The binder, a nanobody, covers a patch of helices, strands and loops on a histidine kinase from Pseudomonadota. Acidic and basic side chains are scattered there among leucine, isoleucine, proline and tyrosine.

Target sequence: MQTEVKSSPPKSDYGDLMLDAICAVDADSKCLSVKGACERIFGYTPEEMVGKYMLDLVHPEDRNRTEQSIDRVMGGYLQRYFENRYIRKDGSVVYISWSASWSEEHQVRIGVARDITDRKFDHGEIVAPQLIPEYTKYWQLSASPRRLISPNGVSIALSEQDHIVLLALMSGGECVTRKSIVSALGEDYIEYDQRRLDTQMNRLRRKVEDASGHALPVSTLRAIGYRFHEQSKICP

Starting nanobody: QLQLVESGGGLVQAGGSLRLSCTASGSTRTMGWFRQGPGKEREFVAYIIVSDGFTYYADSVKGRFTISRDNAKNTLYLQMNSLKSEDTAVYYCAAWSLSSGYREVWGKGTRVTVSS

Structure prediction before any mutation:
């Protein structure tokens, strides 16, 4: 309930006119402040929200994938679209679409909450809160169908050749040589145009980043080869 | 490491009651119960926020189940009344700890079988 008068922003900011809520939280997701439509969306006043751990208000079935989204944001990912359920003060459920970013300089995560509950019911059906798999600390490679699944659960369709390359990288340890990758593709290394592999890799990196917001964790190792440097799981 | 130990499962006839317990080895921020019936996905049952006692229940158990906590014993309870055959499941205790950030922790589960 303390106010710092000397350096306070103007008494009226336009937060009270917003249809959304802007939540500032610390690295542990403890609420530091909420501006905008806090009470309408969460059922708590801004004063009641300060000091709460936001994850405690998340519907228990959504907590794990919310944690995974938070982990990505804490790592520098700009979250543009993440949907989950919160439990309001009165016990009712609200569906929220989030955008969020972390400021290392200011040690604050800013999240913008938009209430999408009417959108869920106005379409005459309840869309499952998440159709993507639970967030993990690893990438997943599926063969049937051929998919790469990012840690935030985004499923990315793969060509047969992209699947072969990723399988070789995920199976191959710290350094997978160009020769090894070309052999996995079923090609003759001497006759294979190495520019094709570089082009394929750059296209795959772009596709994965555009779809998931995560960089494909493949490092180029000087003209030797490539390394997949995050945890991965290969699925049938 | 935070550990959760469930107890109190067993066989009970429809309409009966059973009380589950879950003891936590360390501090928790929230605790709750989930269950997994035969051939079904895990589903939420109930949770409680430790700091203020706020509770929330799945619609399927509201009015029949009561979640509570004994802070002195660091023990979570689930009182299950008016049990139905569809309540047959392995019940898992879950907790979210301040010391592990956002990581959820699960117990090994306790089996509840409701016979008709």
């Amino acid at each position: 309930m303390q106010t710092e008068v000397k350096s306070s922003p103007p008494k009226s900011d336009y937060g009270d006119l917003m249809l959304d809520a802007i939540c500032a939280v610390d690295a542990d997701s403890k609420c530091l402040s909420v501006k905008g439509a806090c009470e309408r969306i969460f059922g708590y006043t801004p004063e009641e929200m300060v000091g709460k751990y936001m994850l405690d208000l998340v519907h228990p079935e959504d907590r794990n994938r919310t944690e995974q989204s938070i982990d990505r944001v804490m790592g520098g990912y700009l979250q543009r679209y993440f949907e989950n359920r919160y439990i309001r003060k009165d016990g009712s459920v609200v569906y929220i679409s989030w955008s969020a970013s972390w400021s290392e300089e200011h040690q604050v995560r800013i999240g913008v909450a938009r209430d999408i509950t009417d959108r869920k019911f106005d379409h005459g059906e309840i869309v499952a809160p998440q159709l993507i798999p639970e967030y993990t600390k690893y990438w997943q490679l599926s063969a049937s169908p051929r998919r790469l699944i990012s840690p935030n659960g985004v499923s990315i369709a793969l060509s047969e050749q992209d699947h072969i390359v990723l399988l070789a990288l995920m199976s191959g340890g710290e350094c997978v040589t160009r020769k090894s990758i070309v052999s996995a593709l079923g090609e003759d290394y001497i006759e294979y145009d190495q520019r094709r592999l570089d082009t394929q890799m750059n296209r795959l990196r772009r596709k994965v980043e555009d779809a998931s917001g995560h960089a494909l964790p493949v490092s180029t190792l000087r003209a030797i080869g490539y390394r997949f440097h995050e945890q991965s799981k290969i699925c049938p | 490491q935070l550990q959760l130990v469930e107890s109190g499962g067993g066989l009970v006839q429809a309409g009966g009651s059973l009380r589950l317990s879950c003891t936590a080895s360390g501090s928790t921020r929230t605790m709750g119960w989930f269950r997994q019936g035969p051939g079904k996905e895990r589903e939420f049952v109930a949770y409680i926020i430790v700091s203020d006692g706020f509770t929330y229940y799945a619609d399927s158990v509201k009015g029949r189940f009561t979640i509570s906590r004994d802070n002195a014993k660091n023990t979570l309870y689930l009182q299950m009344n008016s049990l139905k055959s569809e309540d047959t499941a392995v019940y898992y205790c879950a907790a979210w700890s301040l010391s592990s950030g956002y990581r959820e922790v699960w117990g090994k589960g306790t089996r509840v079988t409701v016979s008709s």

All structures and binding outcomes here are computed predictions, not measurements. Numbering is sequential along each chain and follows no antibody scheme. Residues are the binder's unless marked as the target's. Each variant is built on the current lead, initially the starting nanobody.

Problem: A variant combines arginine 29 to lysine, aspartate 52 to tyrosine and tryptophan 96 to valine. Arg29 rests against target Tyr53 and salt-bridges target Asp56, Asp52 pairs with target Lys52, and Trp96 touches target Arg63. Is it a stronger predicted binder than the start?

Solution: No, it is predicted weaker, and no reliable pose emerges. Disturbing two salt bridges may be responsible, though no swap is isolated.

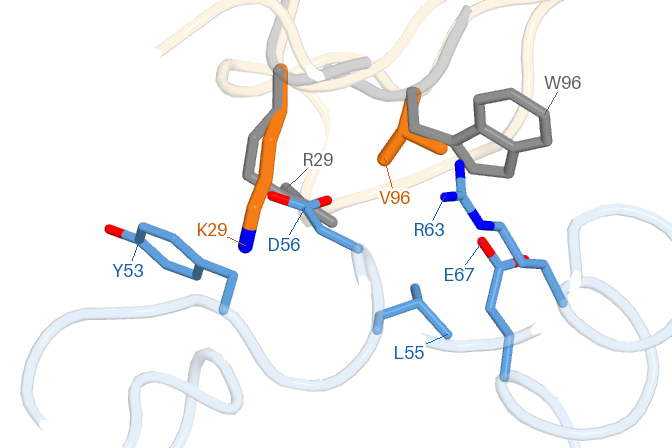
Arginine 29 to lysine and tryptophan 96 to valine are overlaid on the earlier pose, with old side chains gray, new ones orange, and target residues including Tyr53, Asp56 and Arg63 blue. These views use one predicted model apiece and draw its polar contacts as dashes; only those that persist from model to model count as bonds in the text.

Problem: Tyr56 touches target His59 and Ile87. Tyr102 hydrogen-bonds to target Ala27 and Ser29 and lies against target Leu55 and Ile70, among others. Glu104 sits near the like-charged target Glu67. What verdict would you give tyrosine 56 to leucine, tyrosine 102 to tryptophan and glutamate 104 to glutamine together?

Solution: Unfavourable; predicted binding goes down. The binder's placement is uncertain, but lost tyrosine contacts may outweigh any relief of repulsion.

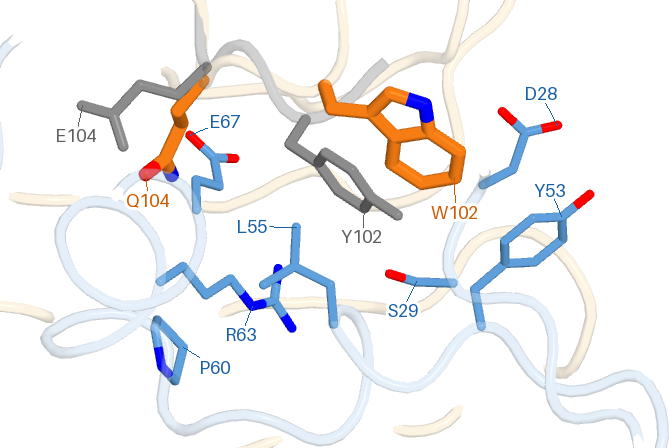
Tyrosine 102 to tryptophan and glutamate 104 to glutamine are overlaid on the earlier pose near target Ser29 and Glu67.

Problem: Ile49 lies against target Asp56. How should isoleucine 49 to arginine rank against the current lead?

Solution: Above it in predicted binding, so the swap is kept. Arg49 hydrogen-bonds to target Tyr44. A long polar side chain probably suits this partly acidic spot, despite the positive target Lys52 nearby.

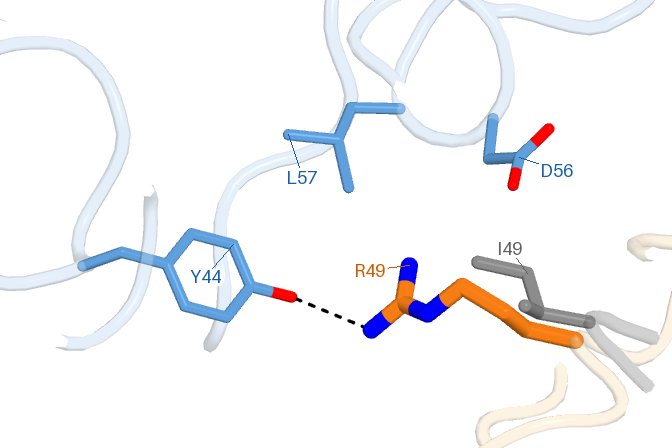
Isoleucine 49 to arginine appears with target Tyr44, Asp56 and Leu57.

Problem: Arg29 still meets target Tyr53 and Asp56. Does arginine 29 to methionine give a stronger predicted binder than the current lead?

Solution: No, it is predicted far weaker, with no dependable pose. Methionine is long but uncharged, which suggests that the salt bridge matters.

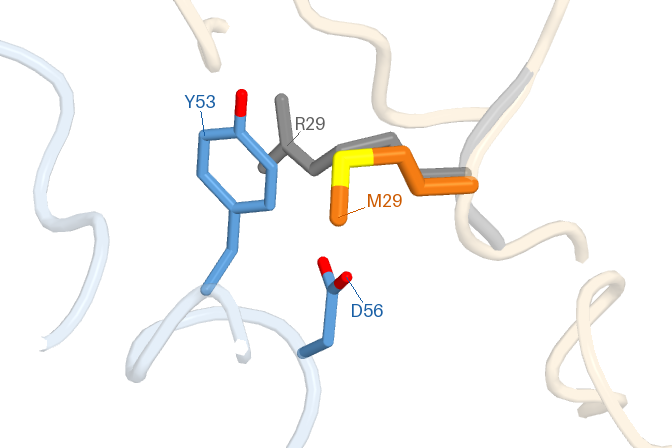
Arginine 29 to methionine is overlaid on the earlier pose beside target Tyr53 and Asp56.

Problem: In the current lead, Trp96 touches target Leu55 and Arg63. What is your verdict on tryptophan 96 to glutamine?

Solution: Favourable; predicted binding rises, and this variant becomes the current lead. Gln96 touches the same two residues, so the contacts do not explain the gain.

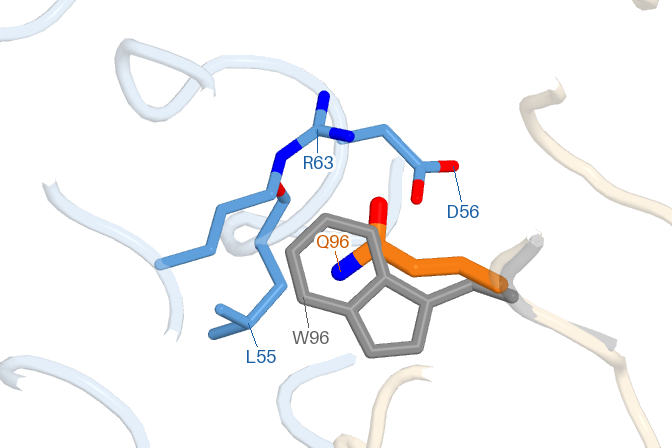
Tryptophan 96 to glutamine appears near target Leu55 and Arg63, with the old binder overlaid on the new pose.

Problem: Arg29 retains its contact with target Tyr53 and its bridge to target Asp56. Where should arginine 29 to glycine rank?

Solution: Far below the current lead in predicted binding, with no trustworthy placement. Glycine has no side chain, so both contacts are presumably lost.

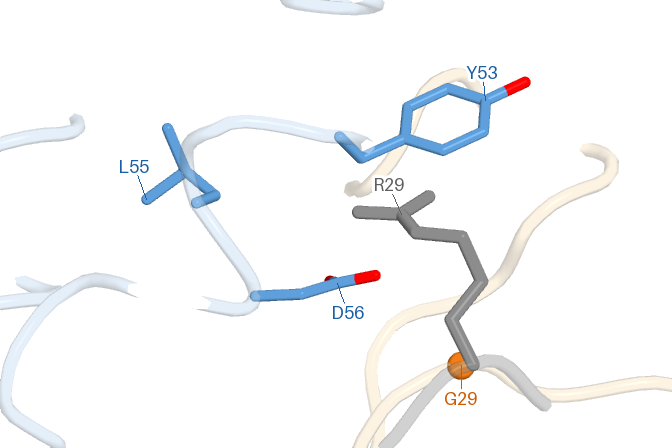
Arginine 29 to glycine is overlaid on the earlier pose beside target Tyr53, Leu55 and Asp56.

Problem: A variant carries tyrosine 47 to valine, glutamine 96 to glycine and glutamate 104 to arginine. Tyr47 hydrogen-bonds to the backbone of target Asp56 and touches target Pro60. Gln96 meets target Leu55 and Arg63. Glu104 salt-bridges target Arg63 and has a backbone hydrogen bond with target Glu67. Is predicted binding stronger?

Solution: No, it is predicted far weaker, and the pose is unresolved. Two side chains shrink and a positive charge replaces the partner of target Arg63; any of these could contribute.

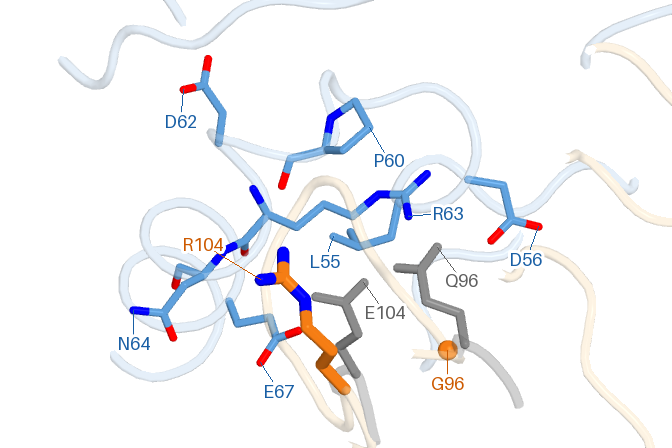
Glutamate 104 to arginine and glutamine 96 to glycine are overlaid on the earlier pose near target Leu55, Arg63 and Glu67.

Problem: Ser51 has no lasting contact, and Gly101 grazes target Asp28. Tyr102 lies against target Asp28, Leu55, Glu67 and Ile70 and hydrogen-bonds to target Asp71. What verdict would you give serine 51 to aspartate, glycine 101 to serine and tyrosine 102 to glutamate together?

Solution: Favourable; predicted binding goes up, and all three swaps carry forward. None of the new residues holds a steady contact. Elsewhere, Phe44 gains a backbone hydrogen bond with target Glu61 and Arg49 settles against target Asp56, while Gln96 loses its contacts and Glu104 its backbone bond. The gain may come from this resettling, and no single swap can be credited.

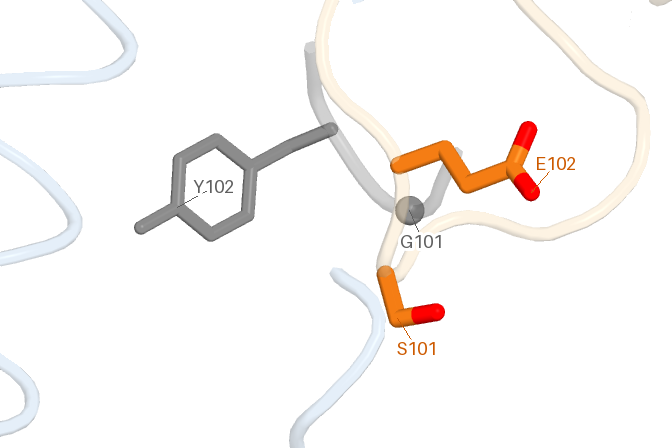
Tyrosine 102 to glutamate and glycine 101 to serine appear with the old binder overlaid on the new pose and no target residue close enough to draw.

Problem: Tyr56 rests on target His59, Ile87 and Val93. How should tyrosine 56 to arginine rank?

Solution: Far below the current lead in predicted binding, without a reliable pose. This largely nonpolar patch probably suits a ring better than a charge.

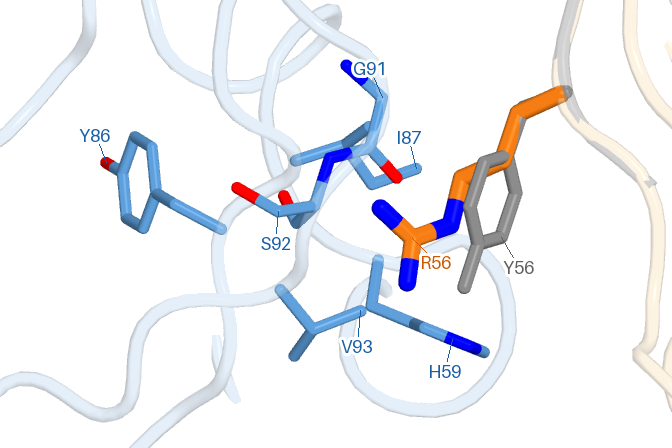
Tyrosine 56 to arginine is overlaid on the earlier pose near target His59, Ile87 and Val93.

Problem: Ser97 and Glu102 lack steady contacts, while Arg103 salt-bridges target Asp71. Do serine 97 to glutamate, glutamate 102 to arginine and arginine 103 to glycine together strengthen predicted binding?

Solution: No, the prediction is about equivalent, and the current lead stays. Arg102 takes over the bridge, and Gly103 makes a backbone hydrogen bond with target Glu67. Ser101 replaces Ser100 against target Asp28, but Ser100 and Thr30 lose hydrogen bonds. Gains and losses seem to cancel.

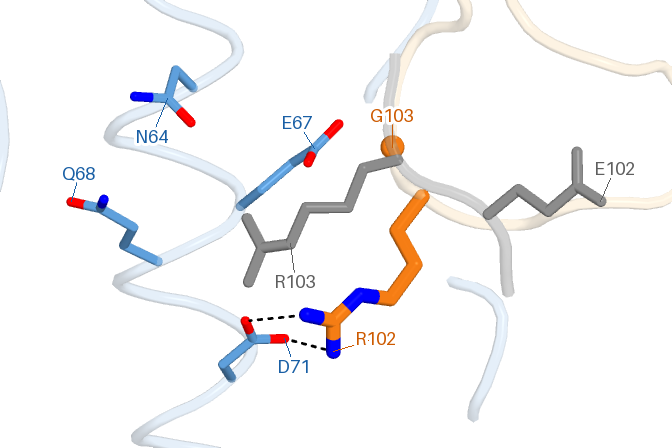
Arginine 103 to glycine and glutamate 102 to arginine appear with target Glu67 and Asp71.

Problem: Thr55, like Glu102, has no regular partner, and Arg103 pairs with target Asp71. What is your verdict on threonine 55 to isoleucine with glutamate 102 to arginine and arginine 103 to glycine?

Solution: Neutral; predicted binding is roughly flat, and nothing is kept. Ile55 finds no partner, Arg102 again bridges to target Asp71, and Gly103 bonds with target Glu67. Apparently either position can supply the positive charge.

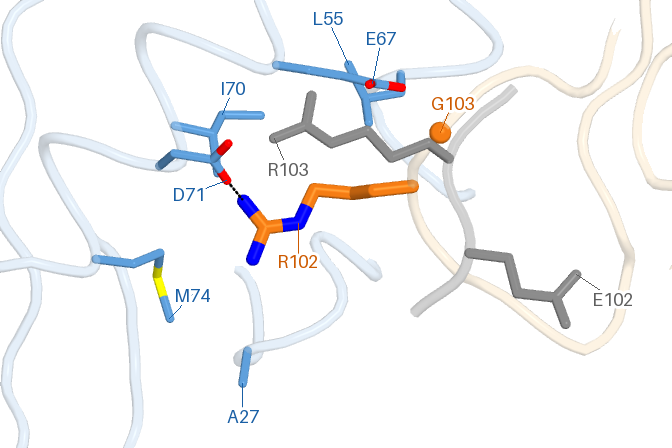
Glutamate 102 to arginine and arginine 103 to glycine appear near target Glu67 and Asp71, with the old binder overlaid on the new pose.

Problem: Arg49 bonds to target Tyr44 and touches target Asp56 and Leu57. Phe54 lies on target Ile87 and Lys89, and Arg103 pairs with target Asp71. Where should a variant with arginine 49 to tyrosine, phenylalanine 54 to tyrosine and arginine 103 to lysine rank?

Solution: Far below the current lead in predicted binding, with its placement uncertain. Replacing Arg49 is the least conservative swap and a plausible cause, but the others may share the blame.

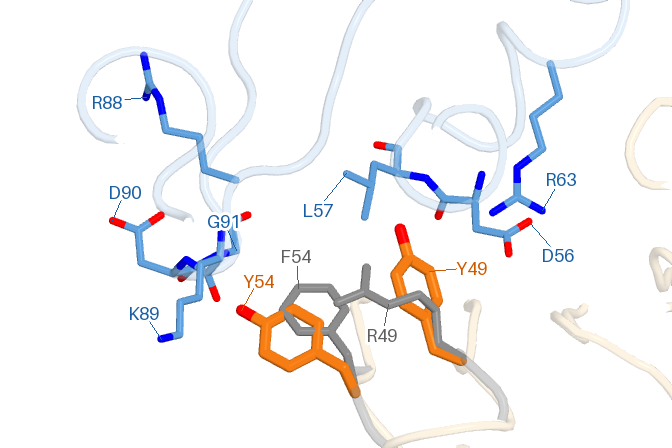
Arginine 49 to tyrosine and phenylalanine 54 to tyrosine are overlaid on the earlier pose near target Asp56, Leu57 and Lys89.

Problem: Tyr47 bonds to the backbone of target Asp56 and touches target Pro60, Arg63 and Ile87. Arg49 bonds to target Tyr44, and Asp52 pairs with target Lys52. Do tyrosine 47 to isoleucine, arginine 49 to histidine and aspartate 52 to asparagine make a stronger predicted binder?

Solution: No, the variant is predicted far weaker, and no clear pose emerges. Disrupting two hydrogen bonds and a salt bridge at once is a likely reason.

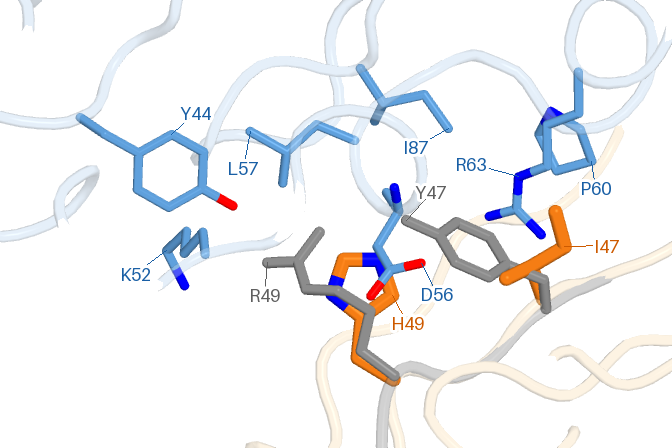
Arginine 49 to histidine and tyrosine 47 to isoleucine are overlaid on the earlier pose near target Tyr44, Asp56 and Pro60.

Problem: Arg29 lies along target Tyr53 and pairs with target Asp56. What verdict would you give arginine 29 to threonine?

Solution: Unfavourable; predicted binding falls steeply, with no dependable pose. Short, neutral threonine probably replaces neither arginine's reach nor its charge.

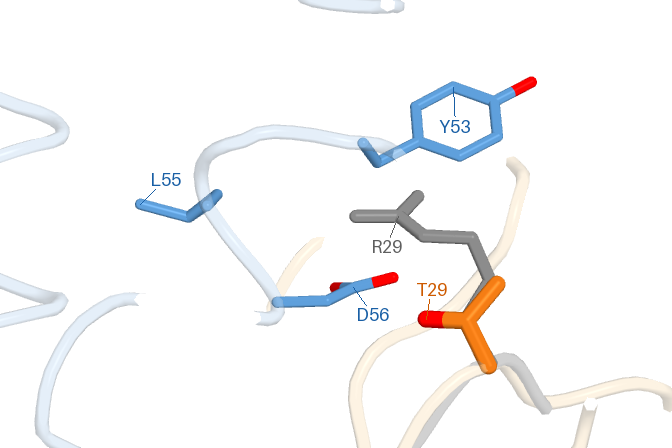
Arginine 29 to threonine is overlaid on the earlier pose beside target Tyr53, Leu55 and Asp56.

The best design carries isoleucine 49 to arginine, serine 51 to aspartate, tryptophan 96 to glutamine, glycine 101 to serine and tyrosine 102 to glutamate. Its predicted binding ranks far above the start, though confidence in the modelled interface is only moderate.

Final sequence: QLQLVESGGGLVQAGGSLRLSCTASGSTRTMGWFRQGPGKEREFVAYIRVDDGFTYYADSVKGRFTISRDNAKNTLYLQMNSLKSEDTAVYYCAAQSLSSSEREVWGKGTRVTVSS

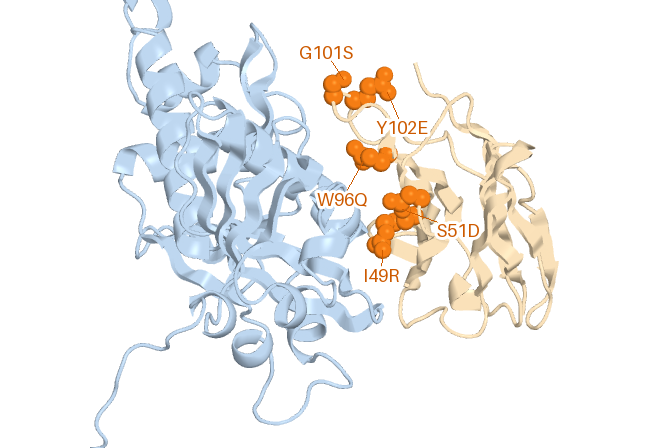
The final complex shows the target in pale blue, the binder in pale orange, and side chains that differ from the start as orange spheres.

Against this target, the predictions favour aromatic packing combined with well-placed charges. Single swaps give the clearest evidence: arginine at 29 for target Tyr53 and Asp56, arginine at 49 for target Tyr44, tyrosine at 56 for the patch around target Ile87, and glutamine over tryptophan at 96, although Gln96 ends without a steady contact.

The modelled contacts also suggest keeping the rings of Phe34, Phe44 and Tyr47 around target Pro60, and Phe54 on target Ile87. Small polar Thr30 and Ser100 bond to target Arg63 and Asp28, respectively. Acids at 52 and 104 complement target Lys52 and Arg63, and an arginine at 102 or 103 serves target Asp71.

The predictions argue against neutral replacements for Arg29, against arginine at 56 and, less specifically, against combined swaps that remove Tyr47, Arg49 or Asp52.